# Designing a nanobody against a Synechococcus sulfotransferase family protein

The target was a sulfotransferase family protein from an unclassified Synechococcus, possibly a single domain of it.

Target sequence: MVSFEAFTAEITRGKHDHLLPEHTFVQCLPKMGSTALSASLNNAIHEFEMDSAPQLAAQRNQPGFTSARWQWLHHRRLTLKGKTDVCTSLFLLTADLPTTELEARGFRRLFLNRSLRPWLQSIANWSFQHRQNPLRDTWQRSYQQFVSTSDPSLADTMPPSLTTLKEMVRFWIPIWLTYQHWIATAHLATAPSSNQHQTVLIIDHHSIPKVANKSQFSSQFKREFDRLIPAMPTLSGNPAKDNAFHQAVRAKLLNDKSTL

Starting nanobody: QVQLQESGGGLVQPGGSLRLSCAASGSISSLDSVGWYRQDPGKGRELVALIINDGDTEYAGSVKGRFTISRDNAKNTVYLEMSSLKPEDTAVYYCNALREPSRGLYDFFWGQGTQVTVSS

Co-folded model of the target and the binder:
Amino acid sequence: MVSFEAFTAEITRGKHDHLLPEHTFVQCLPKMGSTALSASLNNAIHEFEMDSAPQLAAQRNQPGFTSARWQWLHHRRLTLKGKTDVCTSLFLLTADLPTTELEARGFRRLFLNRSLRPWLQSIANWSFQHRQNPLRDTWQRSYQQFVSTSDPSLADTMPPSLTTLKEMVRFWIPIWLTYQHWIATAHLATAPSSNQHQTVLIIDHHSIPKVANKSQFSSQFKREFDRLIPAMPTLSGNPAKDNAFHQAVRAKLLNDKSTL
Amino acid sequence: QVQLQESGGGLVQPGGSLRLSCAASGSISSLDSVGWYRQDPGKGRELVALIINDGDTEYAGSVKGRFTISRDNAKNTVYLEMSSLKPEDTAVYYCNALREPSRGLYDFFWGQGTQVTVSS
Repeated sequence: MVSFEAFTAEITRGKHDHLLPEHTFVQCLPKMGSTALSASLNNAIHEFEMDSAPQLAAQRNQPGFTSARWQWLHHRRLTLKGKTDVCTSLFLLTADLPTTELEARGFRRLFLNRSLRPWLQSIANWSFQHRQNPLRDTWQRSYQQFVSTSDPSLADTMPPSLTTLKEMVRFWIPIWLTYQHWIATAHLATAPSSNQHQTVLIIDHHSIPKVANKSQFSSQFKREFDRLIPAMPTLSGNPAKDNAFHQAVRAKLLNDKSTL
Repeated sequence: QVQLQESGGGLVQPGGSLRLSCAASGSISSLDSVGWYRQDPGKGRELVALIINDGDTEYAGSVKGRFTISRDNAKNTVYLEMSSLKPEDTAVYYCNALREPSRGLYDFFWGQGTQVTVSS
């Protein structure tokens, strides 16, 4: 079994066919490089039953949810028969789980992350193309609850519909901010030790092998996006620097409610 | 609406054995998973054994090799066979069932709990 530091170095160099420790799952938002990472792993499964997590996450406020979530996670890993779980909806149930509780139950978590602007361009374009999902209301409710559980004021800024680029941007930014909060929480709580699982973080999927299936953006989409979303810093990995940017983005959303 | 009823708890000496039963009011074959949990006073519930639809099982490390989860579809019952019991196994034991919907909402159900006490 390779250490997570060695794994991160190998992925950065473009090496393939990694075998991660048993019961590893990848926590990420959509459009953070999960397809490319899955292709670089030995014995991974991508997007297995991806609607399952949002269906349970939409019940976050129901009695019994905490135990149901753990039982769901254990059931899922048995079903996967030791495959590495790479699923872009899993964060809806796992992001706020403490690393110590995951490790006590034999789970390991690898994080994917992505800088806001390139991710936002990708996820907004994807959202525009896929508005017709029959489980859309369940997905939207689960995303709203993901934000509202940690930041109700930010959740109040999320639009109720996703018909325009502006609405898509304003829907997704709170989700990204909430995800950054939970990554920072998990990172700060983890202490290195010789026998302890380390949190592995891959930012902006650099060095993951190129994927031939790249999205193309229309000229109209690019112009509208560039008009709405200014240049932004990339993630540094420094919690103090990244947090200041995150708080600035949050403040802008809270102050701009009436113009959106 | 599935109701779960645990039974089989009691007082046993260290090294002893007990069998817990979790009887369901509906068909257990429709449940995606059934788990046994235990709870020490003042603590949260810990999953100790899980059985899923295809019969695969999983155990907490502290009970592996000593506890066996099984199900009997004809009796609509899930069992926990506990052997080589230790004082640290003393807890209230609960069963929980989870059913994944075809559309809509999950169903999840708890039993009332049964006390297991291991004492010399």

The site was mostly helical, running roughly from target E49 to K81. Numbering is sequential along each chain and follows no antibody scheme. All structures and binding effects described here were computed, not measured. Each variant was built on the current lead, initially the starting nanobody, and replacements always refer to the binder.

## 1. Variant D32->Y/L50->R

D32 in CDR1 grazed target H75, while L50 in CDR2 rested against target Q71 and H74.

The pair was predicted to make the binder far less potent than the current lead. No reliable complex emerged. A long, charged arginine may have fitted poorly in the leucine's place, although the tyrosine could also have been responsible.

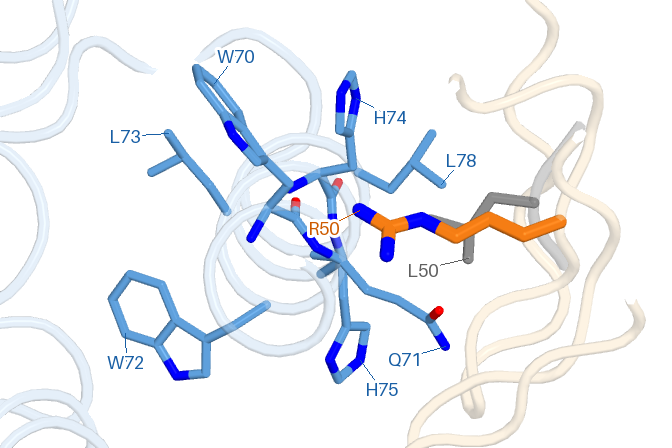
L50->R near target Q71 and H74, with the old side chain gray, the new one orange and target residues blue. Here and below, any dashes link polar atoms that lie close in one sampled model; the text goes by what most predictions agree on, which may be fewer bonds.

## 2. Variant T57->P/Y106->H

T57 in CDR2 brushed target L78. Y106 in CDR3 lay against target Q55, L56 and W72, hydrogen-bonded to S52 and W72, and made a backbone hydrogen bond with Q59.

Following these replacements, the target was expected to be bound far more weakly, and the binder's placement was uncertain. Histidine probably lacked the tyrosine's reach, and proline may have strained the backbone.

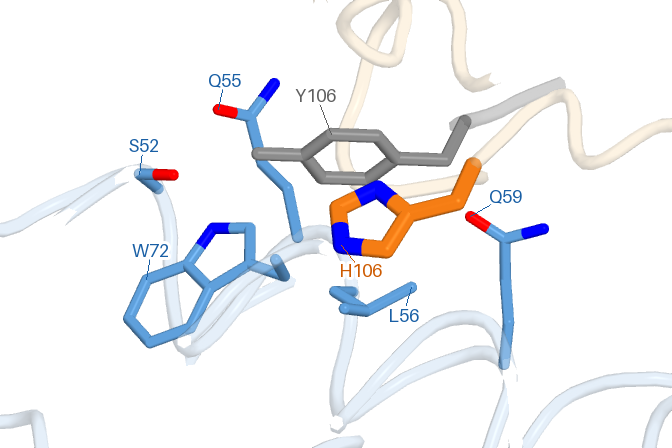
Y106->H among target S52, Q55, L56, Q59 and W72.

## 3. Variant D54->A/L98->Q/F108->M

D54 in CDR2 formed a salt bridge with target K81. In CDR3, L98 touched target Q71 and W72, and F108 covered target Q59, G64, F65 and A68.

Predicted binding placed this variant below the current lead. A54 had no lasting contact, and M108 retained only target A68. Q98 touched target A68 and Q71 and hydrogen-bonded to the A68 backbone. Binder S33 and Y106 also lost some contacts. The new hydrogen bond apparently could not offset these losses.

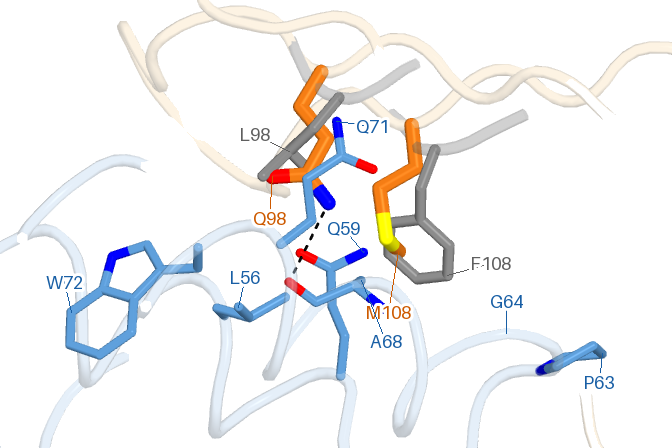
F108->M/L98->Q near target Q59, G64, A68, Q71 and W72.

## 4. Variant R103->H/F108->T

R103 in CDR3 had no persistent partner, whereas F108 spanned the target patch from Q59 to A68.

The modelled binder was far less potent than the current lead and could not be positioned reliably. Threonine was the likelier cause, being too small to cover the ring's footprint, but it was not tested alone.

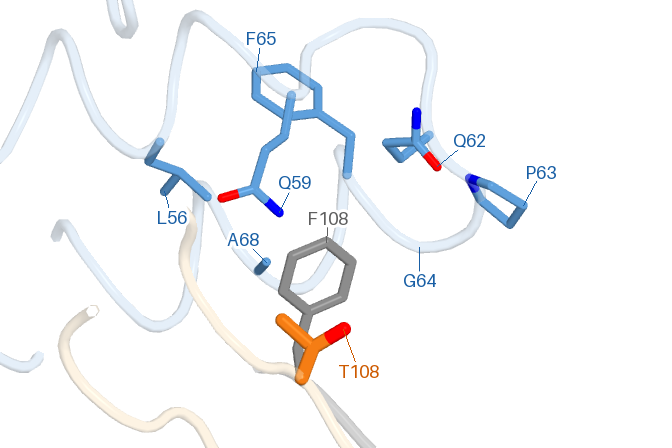
F108->T beside target Q59, G64, F65 and A68.

## 5. Variant T57->I/A97->K/Y106->F

T57 and CDR3's A97 lightly touched target L78 and Q71, respectively. Y106 supplied ring contacts and hydrogen bonds around target S52 and W72.

With these changes, far weaker binding was predicted, with no dependable binding geometry. Phenylalanine kept the ring but lacked the hydrogen-bonding hydroxyl. That loss may have mattered, as may the bulk and charge of lysine.

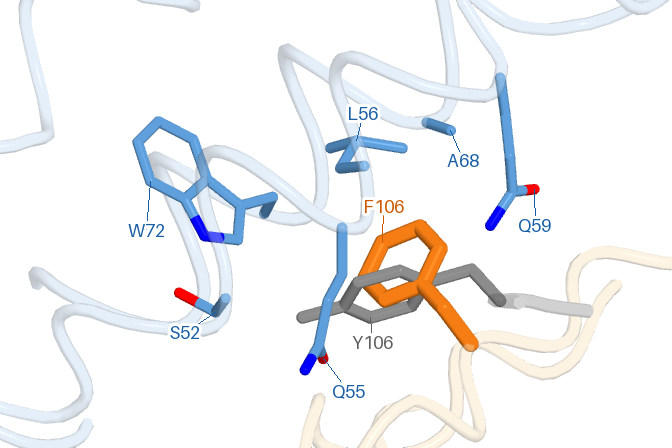
Y106->F near target S52, L56 and W72.

## 6. Variant L98->F/L105->F

Both leucines sat in CDR3, L98 against target Q71 and W72, and L105 against target Q59.

This variant fell far below the current lead in predicted binding. Its position on the target was unresolved, so contacts offered no explanation. The larger, rigid rings may have disturbed the loop's fit.

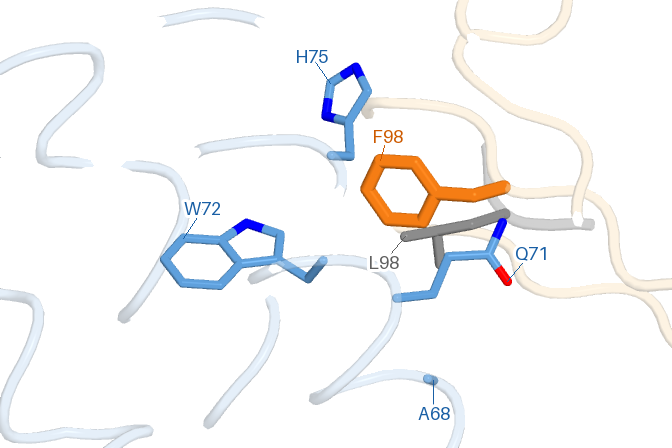
L98->F near target A68, Q71, W72 and H75.

## 7. Variant D56->S/L105->K

D56 in CDR2 formed a salt bridge with target K81, and L105 leaned on target Q59.

The replacements were predicted to make the binder more potent, and this variant became the current lead. S56 hydrogen-bonded to target K81 and touched L78, while K105 kept the contact with target Q59. With binder D54 still pairing with that lysine, a neighbouring acid may have been unnecessary. Lysine at 105 could offer leucine-like contact through its hydrocarbon stem. Their separate contributions were unknown.

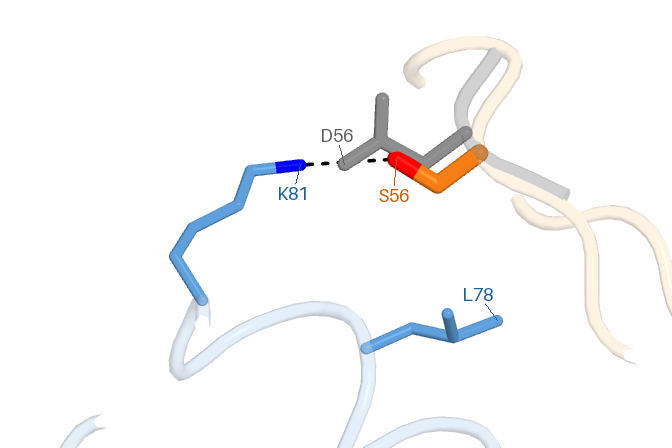
D56->S beside target L78 and K81.

## 8. Variant Y106->L/F108->D

Y106 retained its network around target S52 and W72. In the current lead, F108 contacted target G64 and A68.

After these replacements, the target was expected to be bound far less well, and no convincing complex formed in the model. Both aromatic rings were gone, and aspartate would probably pay a penalty for shedding water against an uncharged patch.

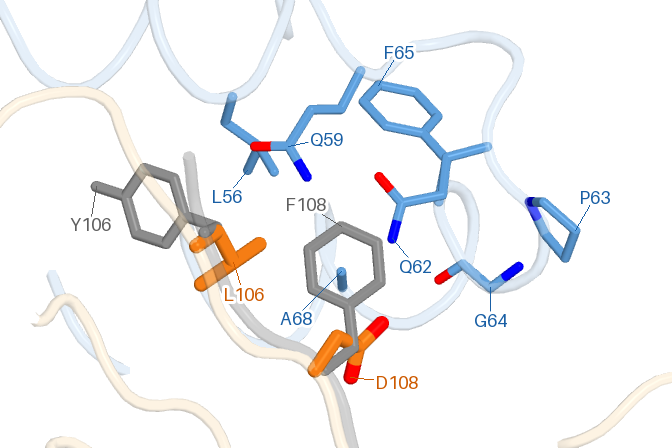
Y106->L/F108->D near target L56, Q59, G64 and A68.

## 9. Variant L50->V/N96->F/G104->Q

L50 rested against target Q71 and H74. In CDR3, N96 skimmed target Q71 and G104 skimmed target Q55.

Computed binding put this variant above the current lead, which it replaced, carrying S56 and K105 forward. V50 preserved the leucine's partners, and Q104 only brushed target Q55 and T138. F96 settled against target A68 and Q71 and made a backbone hydrogen bond with Q71. That glutamine also gained contact with binder S33 and a backbone hydrogen bond with binder G35, while losing binder L98. A closer fit around it plausibly explained the gain, though no single replacement could be credited.

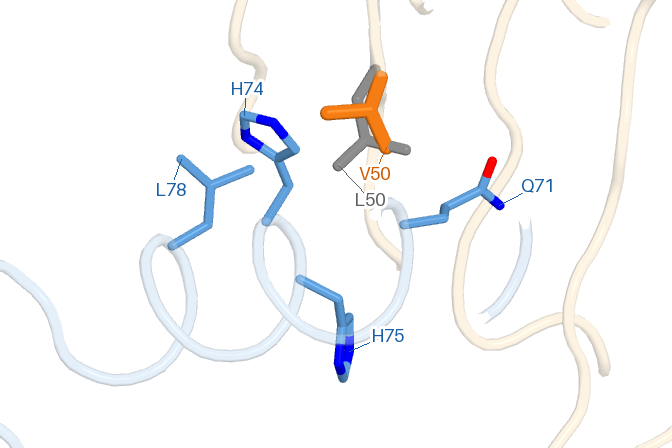
L50->V near target Q71, H74 and H75.

## 10. Variant G35->N/T57->V

G35 in CDR1 made a backbone hydrogen bond with target Q71, and T57 grazed target L78.

The pair was predicted to leave the binder far less potent than the current lead. V57 remained peripheral, while N35 touched and hydrogen-bonded to target Q71. However, binder V50 and F96 lost interactions with that glutamine, and binder Y106 lost its bond to target S52. Adding a side chain at 35 probably crowded a close fit.

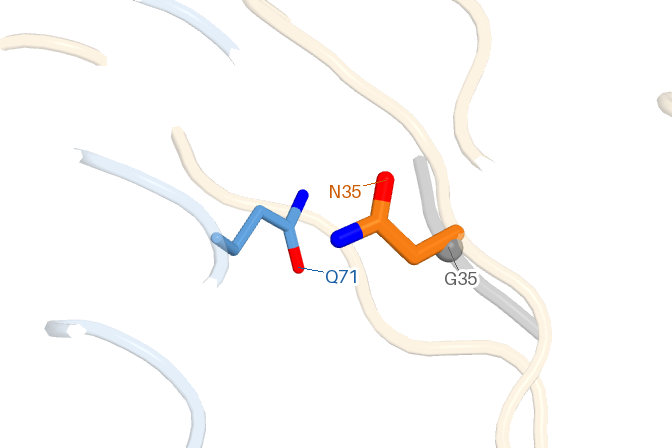
G35->N beside target Q71.

## 11. Variant S56->R/L98->I/Y106->L

S56 touched target L78 and hydrogen-bonded to K81. L98 contacted target W72, as did Y106 within its wider network.

Following these changes, modelled binding was far weaker. R56 hydrogen-bonded to the target L78 backbone but brought positive charge near K81, and binder D54 lost its salt bridge. I98 touched target Q71 and W72, while L106 kept only target L56. Charge repulsion and the missing tyrosine likely outweighed new contacts from binder E100 and R103.

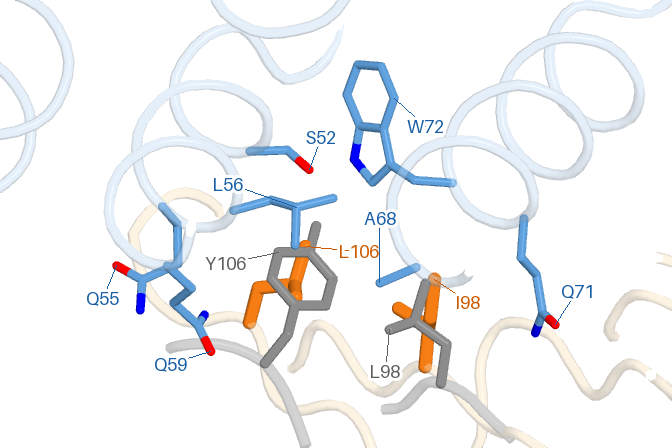
Y106->L/L98->I near target S52, L56, Q71 and W72.

## 12. Variant S56->G/F108->I

S56 engaged target L78 and K81. By now F108 spread across target L56, Q59, Q62, G64, F65 and A68.

Predicted binding placed the variant far below the current lead. G56 merely brushed target L78, and I108 reached only target A68. The binder shifted, losing hydrogen bonds from G35 and F96 to target Q71 and from Y106 to target S52. Smaller side chains at both positions may have unseated it.

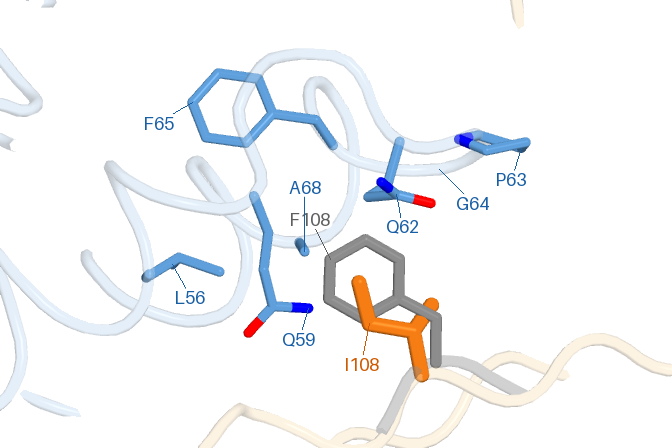
F108->I near target L56, Q59, F65 and A68.

## 13. Variant I52->L/T57->Q/F108->I

I52 in CDR2 lay against target H75 and L78, T57 grazed target L78, and F108 covered its broad patch.

These replacements were expected to make the binder far less potent, and its orientation was uncertain. Isoleucine at 108 again accompanied a large drop, suggesting that hydrophobicity alone could not replace a flat ring, though the CDR2 changes may have contributed.

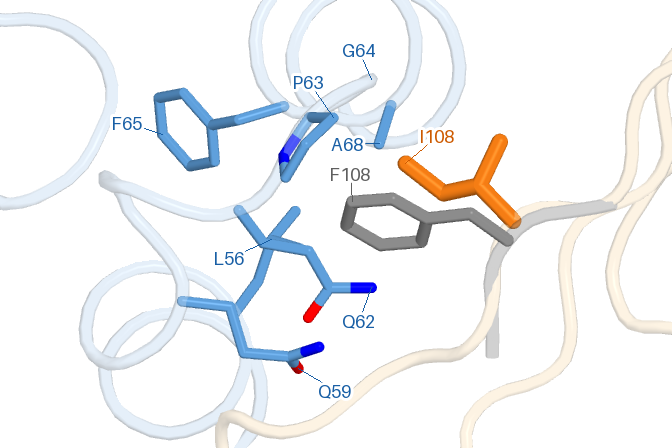
F108->I facing target Q59, Q62, G64 and F65.

## 14. Variant E58->Y/F96->T/L98->F

E58 in CDR2 formed a salt bridge with target R77, hydrogen-bonded to H74 and touched L78. F96 engaged target A68 and Q71, and L98 touched target W72.

With these replacements, the target was predicted to be bound far more weakly. Y58 kept the same neighbours without the polar bonds. T96 only hydrogen-bonded to target Q71, and F98 touched target Q71, W72 and H75. Binder F108 gained contacts, but S33 and G35 lost backbone bonds to target Q71. Extra ring contact apparently did not compensate for the lost polar interactions.

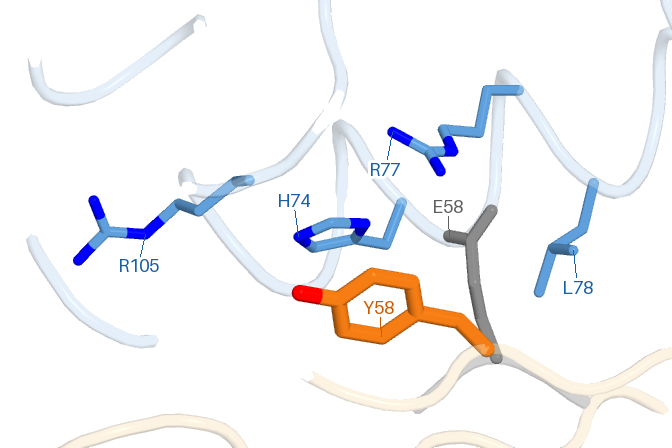
E58->Y beside target H74, R77 and L78.

## 15. Variant S56->A/Q104->N/Y106->N

S56 hydrogen-bonded to target K81, Q104 skimmed target Q55 and T138, and Y106 bridged target S52, Q55, L56, Q59 and W72.

Computed binding fell far below that of the current lead, with no trustworthy placement. Asparagine probably could not reproduce the tyrosine's reach or surface, and alanine removed the serine hydroxyl.

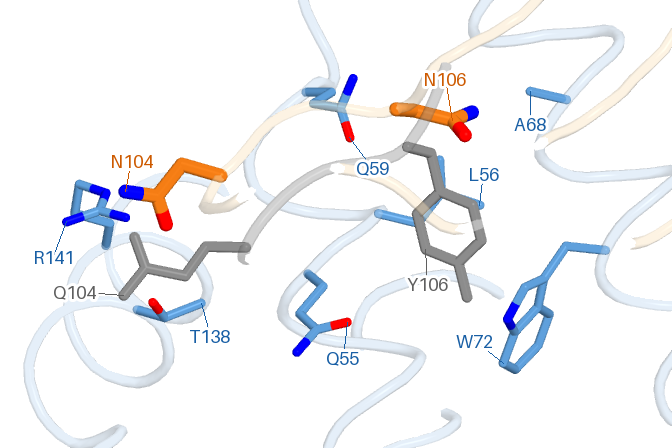
Y106->N/Q104->N near target Q55, L56, W72 and T138.

## What this target asks of a binder

The best design was variant 9, which carried L50->V/D56->S/N96->F/G104->Q/L105->K. It had a confidently modelled interface and was predicted to bind better than the starting nanobody.

Final sequence: QVQLQESGGGLVQPGGSLRLSCAASGSISSLDSVGWYRQDPGKGRELVAVIINDGSTEYAGSVKGRFTISRDNAKNTVYLEMSSLKPEDTAVYYCFALREPSRQKYDFFWGQGTQVTVSS

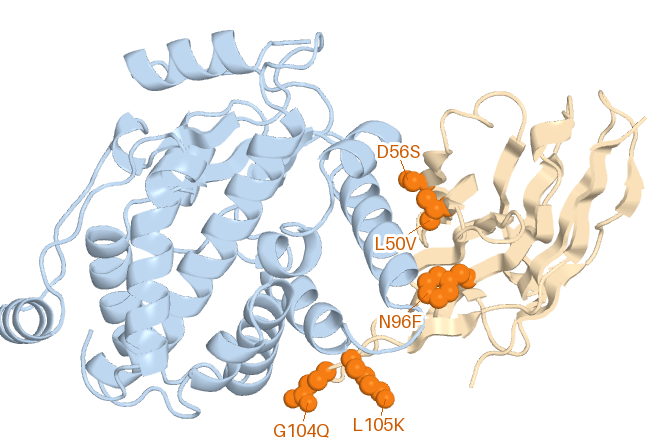
The final complex, with the target pale blue, the binder pale orange and side chains differing from the start as orange spheres.

The predictions favored two aromatic anchors in CDR3: tyrosine at 106, offering a ring and a hydroxyl near target S52 and W72, and phenylalanine at 108, covering the target patch from L56 to A68. Every variant altering either fared worse, although each also carried other replacements.

Around target Q71, they favored a close fit, with glycine at binder position 35, compact aliphatic residues at 50 and 98, phenylalanine at 96, and hydrogen bonds from binder S33 and Y37. Along CDR2, the favored arrangement placed I52 against target H75 and L78, acids at 54 and 58 opposite target K81 and R77, and a small hydrogen-bonding serine at 56.

The predictions argued against shrinking the aromatic anchors, adding bulk at binder positions 35 or 98, placing positive charge beside target K81, and giving up salt bridges for extra surface contact.